A tyrosine on one of the target's helices, next to a strand whose backbone was open to pairing, was the landmark of this site. The target was a response regulatory domain-containing protein from Rhizobiaceae, and the binder was an 83-residue minibinder. Every structure and binding outcome described here was computed, not measured.

Target sequence: MGGSARKLIVVDDDPVDVRFVMRAFSDAGSMIEITHVADAELASDRLDREAFDYILLDINMPGTSGMDLLKRLRGRARTAVTPVIMLSSSSSTADVNRAYENGANAYAVKPSTLSGYRDFAEGFTRFWVDVAVSP

Starting binder sequence: MKVRKSEREIEEIKKKGNTVKISVTLGKDNTIIFNFYYSEGDGELKFVFSLRIKAENGKEFSEEELEKALEKAKLYAEAYLKR

Folding the sequences together gives this model.
Amino acid sequence: MGGSARKLIVVDDDPVDVRFVMRAFSDAGSMIEITHVADAELASDRLDREAFDYILLDINMPGTSGMDLLKRLRGRARTAVTPVIMLSSSSSTADVNRAYENGANAYAVKPSTLSGYRDFAEGFTRFWVDVAVSP
Amino acid sequence: MKVRKSEREIEEIKKKGNTVKISVTLGKDNTIIFNFYYSEGDGELKFVFSLRIKAENGKEFSEEELEKALEKAKLYAEAYLKR
């Protein structure tokens, strides 16, 4: 119970990925309220109006890319330090380096299974949400 | 396996046939980047996750900061080892 639920915005145009993410966080029992937005411009507008504790941001989206959105968000006071976790099918060192150069806090390779998404969601929860979790 | 040149392996954990390897890359501006590699059974180790930690004082990590960061990294790794 402790305080209000944490708020996560998921920016991803692929409904399959979003469904897996949503299911994975639910299965992990995370005390996280999730908002989904399907494109970077809608995400940008939403983030101007509402504060979130975390941003999960897909790199490859039609129109404005996740990398371009990340750069934009880091230039805004509201989102200058909000944790941004990039989500991408790429495992290349170049993409990871680029994400960090643009101000990302973490980089996750998209799992190929729901089980992989559950691992991600549980790890996310343990690292970002459960401040009282010890050992 | 793609490993950055400055990357150093700091932990390898095997459980139930699965392996998680944690390595560190020293970043600019007093940052530490943890990289996580995972293999199911006898499969190849694949990069799955990375996270960046910054020092609070802007200079060097204290011993306490490093210990806390490593403990959090291990907690993340445990998610991959529950099965």

The binder's fourth strand paired with the target's backbone at N105, Y107 and V109 and passed that tyrosine, Y100. The binder's helix lay against target residues D119 to F127. Each mutant was made from, and compared with, the reference: the best design up to that point.

R52Y was predicted to weaken binding. On the binder's fourth strand, arginine had rested against target Y100 and hydrogen-bonded to the backbone of Y100, A104 and N105. The mutant could not be placed with confidence, and a rigid ring probably could not reproduce arginine's flexible reach.

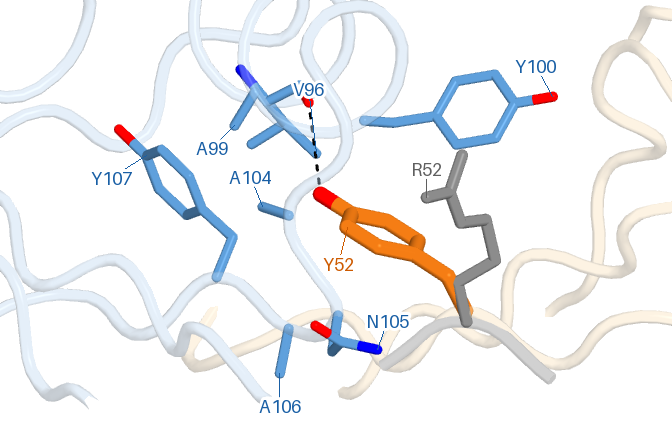
R52Y near target Y100, A104 and N105, with the old side chain gray, the new one orange and target residues blue. In every panel, a dashed line is a polar contact in that particular model; the text goes by what most predictions agree on, which may be fewer bonds.

S50F was expected to reduce affinity sharply. This serine, in the middle of the same strand, had hydrogen-bonded to target Y100 and paired with the backbone of Y107. Phenylalanine gave no reliable pose, plausibly because it removed the hydroxyl and added bulk in a close-fitting spot.

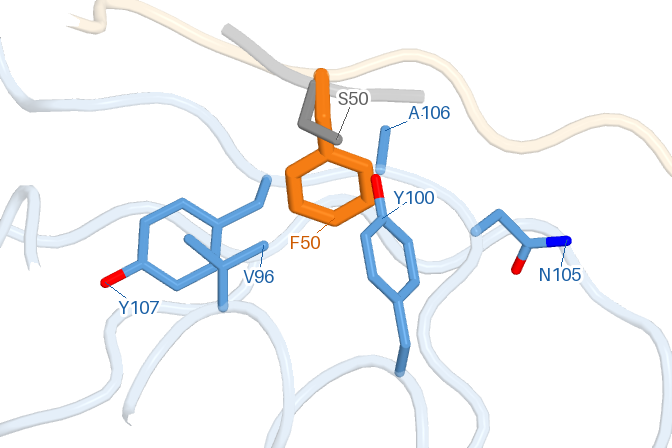
S50F laid onto the reference pose, near target V96, Y100 and Y107.

With V48W, predicted affinity decreased steeply, and the binding mode became uncertain. Valine's only contact had been a backbone hydrogen bond to target V109. Tryptophan could in principle have kept that bond, so the contacts left the loss unexplained.

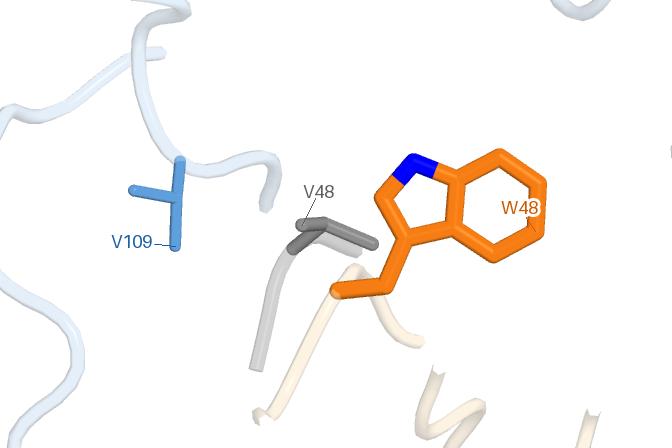
V48W beside target V109.

F47Q and E78Y together were predicted to be highly damaging. The strand phenylalanine had packed against target S91, V96, Y107 and V109, while the helix glutamate had formed a salt bridge with target R126. No dependable complex emerged, and either the lost nonpolar surface or the lost charge could have been responsible.

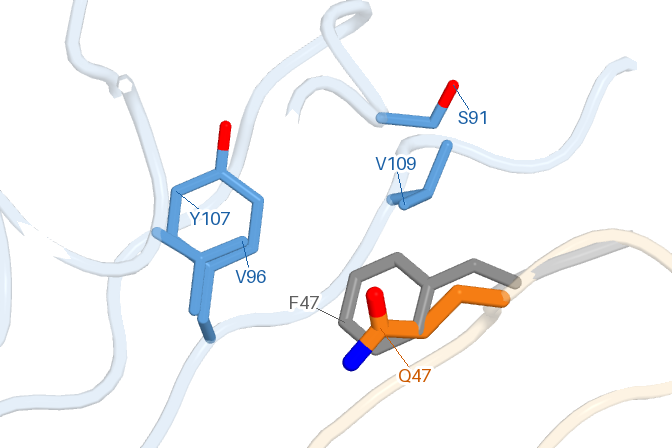
F47Q laid onto the reference pose, with target S91, V96, Y107 and V109.

F47Y was predicted to bind far more weakly and had no well-defined pose. It added only a hydroxyl, which suggested that the patch around target V96 and V109 had little room for a longer ring with a polar tip.

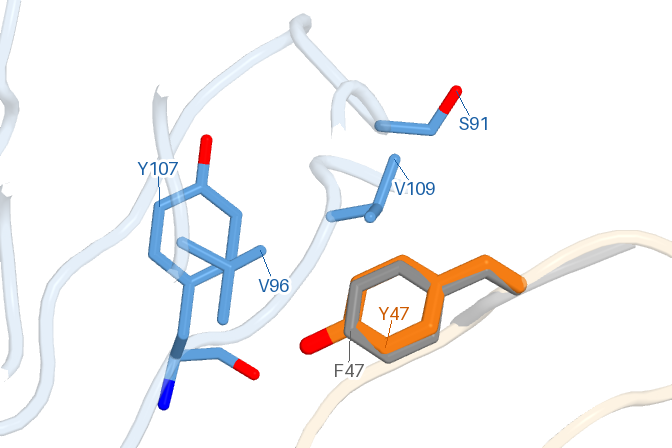
F47Y overlaid on the reference pose, among target S91, V96, Y107 and V109.

F47L was expected to enhance affinity, and it became the reference. Leucine still touched target S91 and V109 but no longer V96 or Y107, and binder I53 lost contact with target F127. These losses did not explain the gain, though a smaller nonpolar side chain may have let the strand settle more easily.

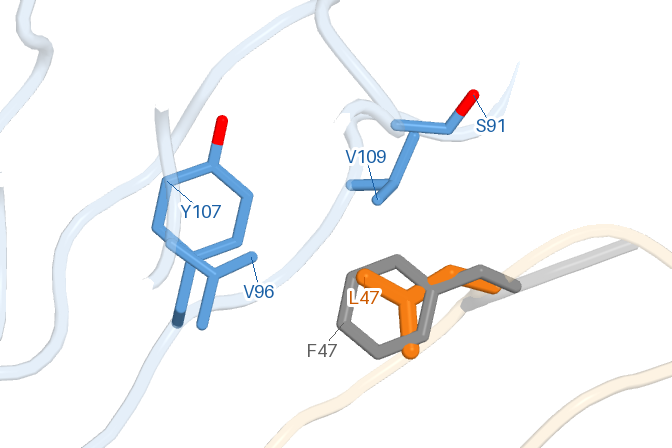
F47L with target S91, V96, Y107 and V109.

For R52A, predicted binding was weaker. Alanine kept the backbone pairing with target N105 and still touched Y100, but the hydrogen bonds to the backbone of Y100 and A104 disappeared. Binder F49 also lost contact with target W128. As with tyrosine, the result suggested that arginine's long, hydrogen-donating side chain was useful here.

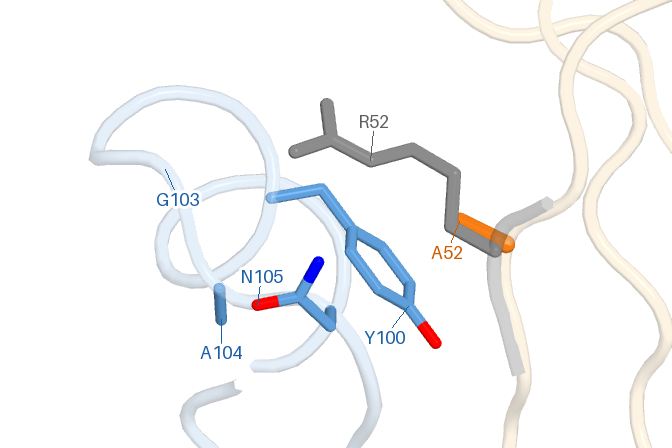
R52A near target Y100, A104 and N105.

A79K caused a large decrease in predicted affinity. On the binder's helix, alanine had sat against target E122. Lysine instead lay against R126, bringing like charges together, so both repulsion and added size may have contributed.

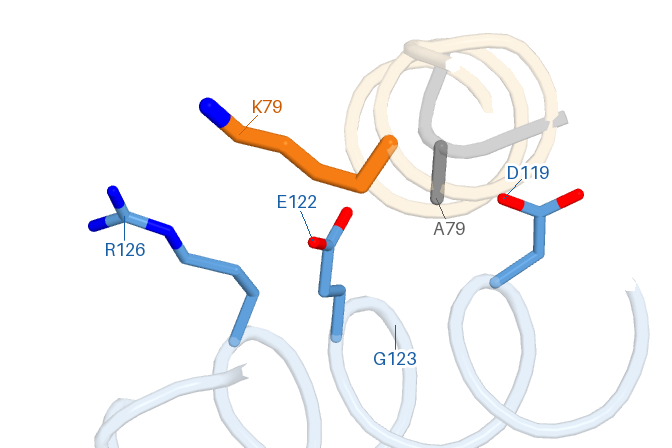
A79K facing target D119, E122, G123 and R126.

L47W was predicted to be very damaging. Leucine had fitted against target S91 and V109, whereas tryptophan yielded no trustworthy pose. This agreed with the earlier hints of limited room at this end of the strand.

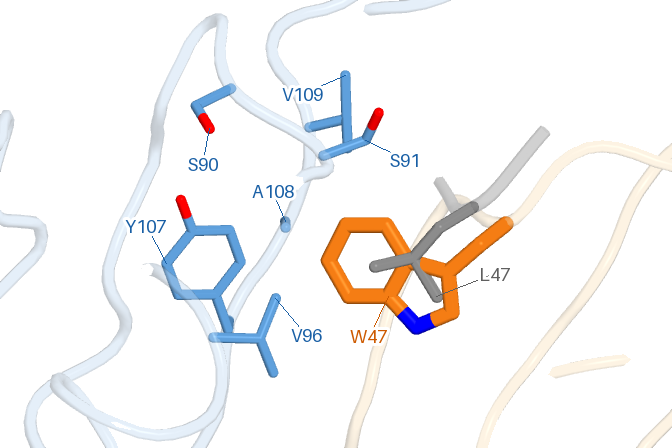
L47W near target S91, V96, Y107 and V109.

The double mutant R52W with K82Y was predicted to bind much more weakly, and its placement was unresolved. It removed both the arginine that had reached the target's backbone near Y100 and a loop lysine that had formed a salt bridge with target E122. Their separate costs could not be determined.

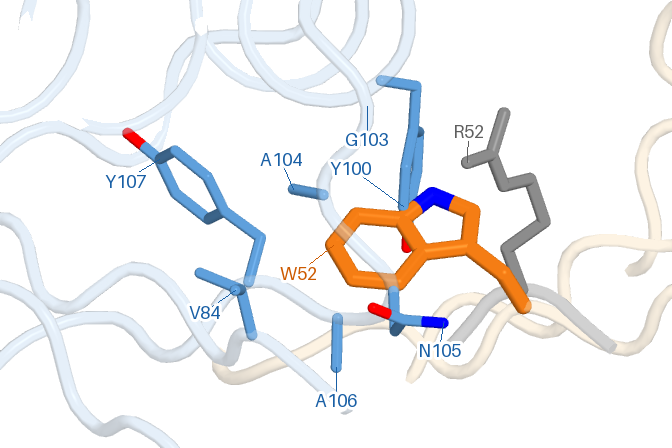
R52W laid onto the reference pose, near target Y100, A104 and N105.

A79L was expected to reduce affinity greatly. Alanine's contact with target E122 gave way to an uncertain pose. Since leucine is uncharged, repulsion alone could not account for this position's sensitivity, and crowding between the helices seemed likely.

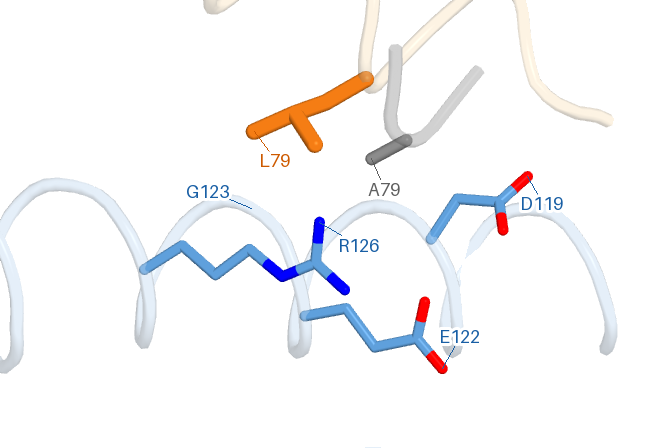
A79L opposite target E122, G123 and R126.

With A79F, predicted binding was far weaker, again without a reliable pose. Charged, aliphatic and aromatic replacements had all been larger than alanine, supporting the inference that little more than a methyl group fitted beside target E122.

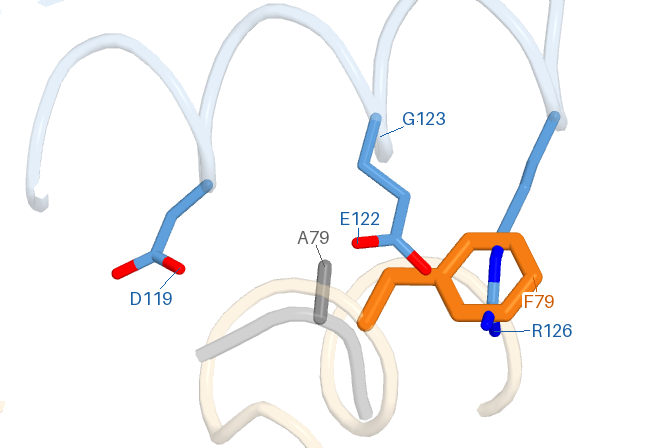
A79F overlaid on the reference pose, opposite target E122, G123 and R126.

F49R lowered predicted affinity severely. From the pairing strand, phenylalanine had reached target A106, Y107, A108, F120 and W128. Arginine produced no convincing complex, probably because a charge was costly to bury in so hydrophobic a pocket.

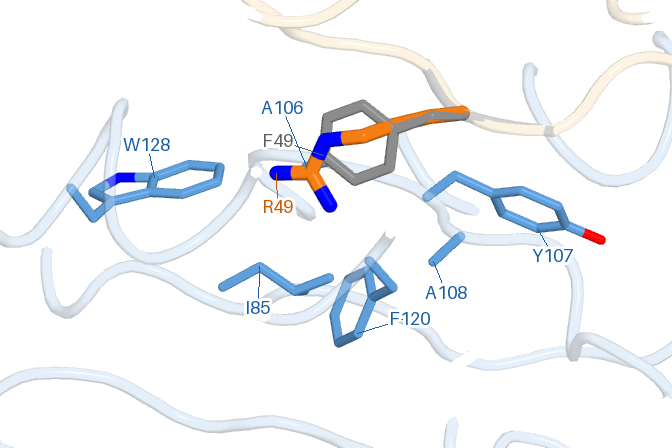
F49R laid onto the reference pose, among target A106, A108, F120 and W128.

F49H combined with E78F was predicted to be strongly damaging and left the pose in doubt. It put a smaller, polar ring into that pocket and removed the binder's salt bridge to target R126. Neither substitution was tested alone, so the loss could not be assigned.

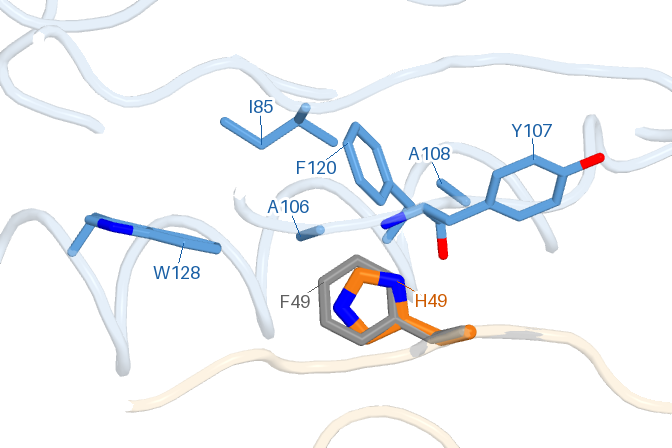
F49H overlaid on the reference pose, among target A106, A108, F120 and W128.

With V48F and Y76V together, predicted affinity increased, and both were carried into the new reference. F48 kept the backbone bond to target V109. On the binder's helix, tyrosine had touched target G123, while valine touched both G123 and F127. Binder I53 regained target F127, L75 met R126, and L47 exchanged V109 for V96. A shorter side chain at 76 may have brought the helices closer, but neither substitution could be credited alone. The pair also showed that an aromatic could be accommodated at 48, despite the tryptophan result.

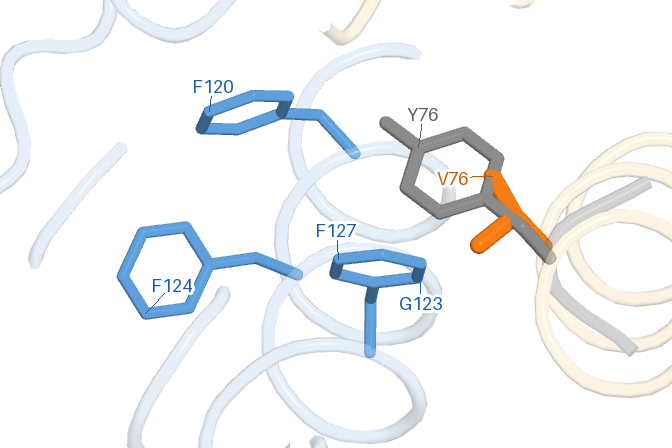
Y76V near target F120, G123, F124 and F127.

L51A was predicted to bind more tightly and became the reference. Like leucine, alanine at this strand position touched target F127 and hydrogen-bonded through its backbone to Y100, and it also touched A106. Binder F34 and F49 gained contact with target F127, and I53 with W128. In exchange, binder I33 lost Y100, L47 lost V96 and F49 lost Y107. Removing bulk may have let the neighboring side chains close around F127.

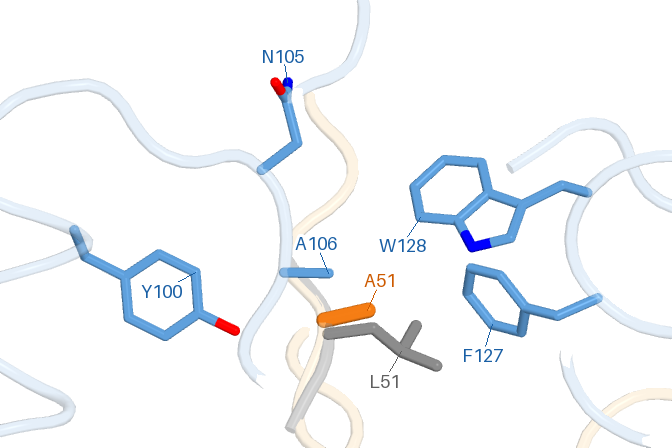
L51A with target Y100, A106, F127 and W128.

E11Y with E78D was expected to reduce affinity, and the reference stood. Position 11, on the binder's first strand, had no persistent target contact in either form, and both acids at 78 only grazed target R126. Binder I33 and L47 gained contacts, while F49 lost target F127, A51 lost A106 and I53 lost W128. The effect may have been indirect and could not be traced to either substitution.

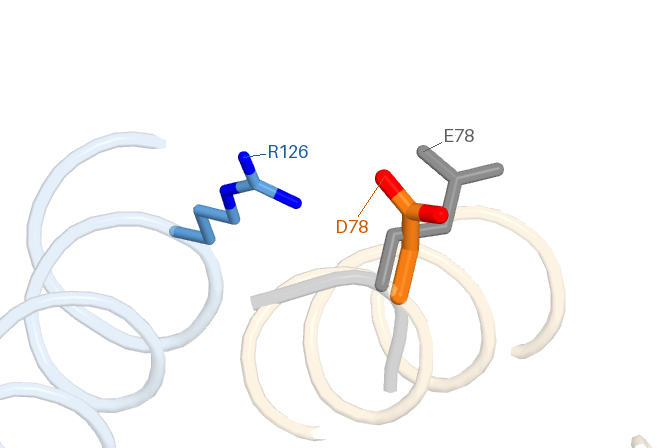
E78D beside target R126.

The best design carried F47L, V48F, L51A and Y76V. Its predicted binding was much stronger than that of the starting design, and its interface was modelled with confidence.

Final binder sequence: MKVRKSEREIEEIKKKGNTVKISVTLGKDNTIIFNFYYSEGDGELKLFFSARIKAENGKEFSEEELEKALEKAKLVAEAYLKR

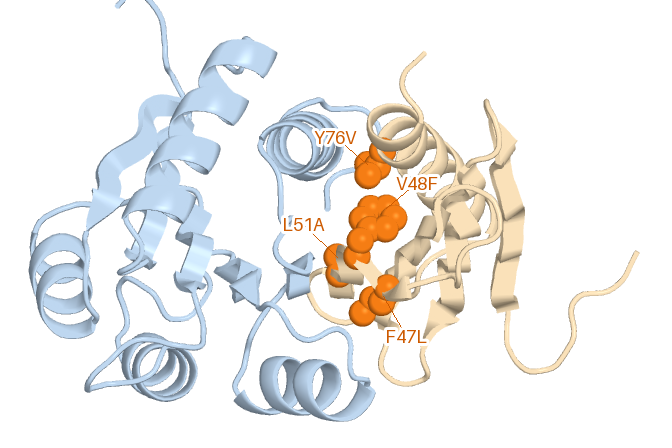
The final complex, with the target pale blue, the binder pale orange and side chains that differ from the start as orange spheres.

Overall, the predictions favored a binder strand paired with target N105, Y107 and V109, with a small hydrogen-bonding serine at 50 and arginine at 52 against target Y100. They favored a hydrophobic cluster around target F127, formed by binder F34, F49, A51, I53 and V76, with F49 also covering target A106 and A108. Leucine was preferred at 47, although it had no steady contact in the final model, and phenylalanine at 48 was supported only together with valine at 76.

Compact side chains suited positions 51 and 79, and perhaps 76. The predictions argued against enlarging A79, placing a ring at 50 or 52, shortening R52 to alanine, burying a charge at 49, and using tyrosine at 47 or tryptophan at 47 or 48. Every predicted gain included a smaller nonpolar side chain, suggesting that this target preferred a close fit to added bulk.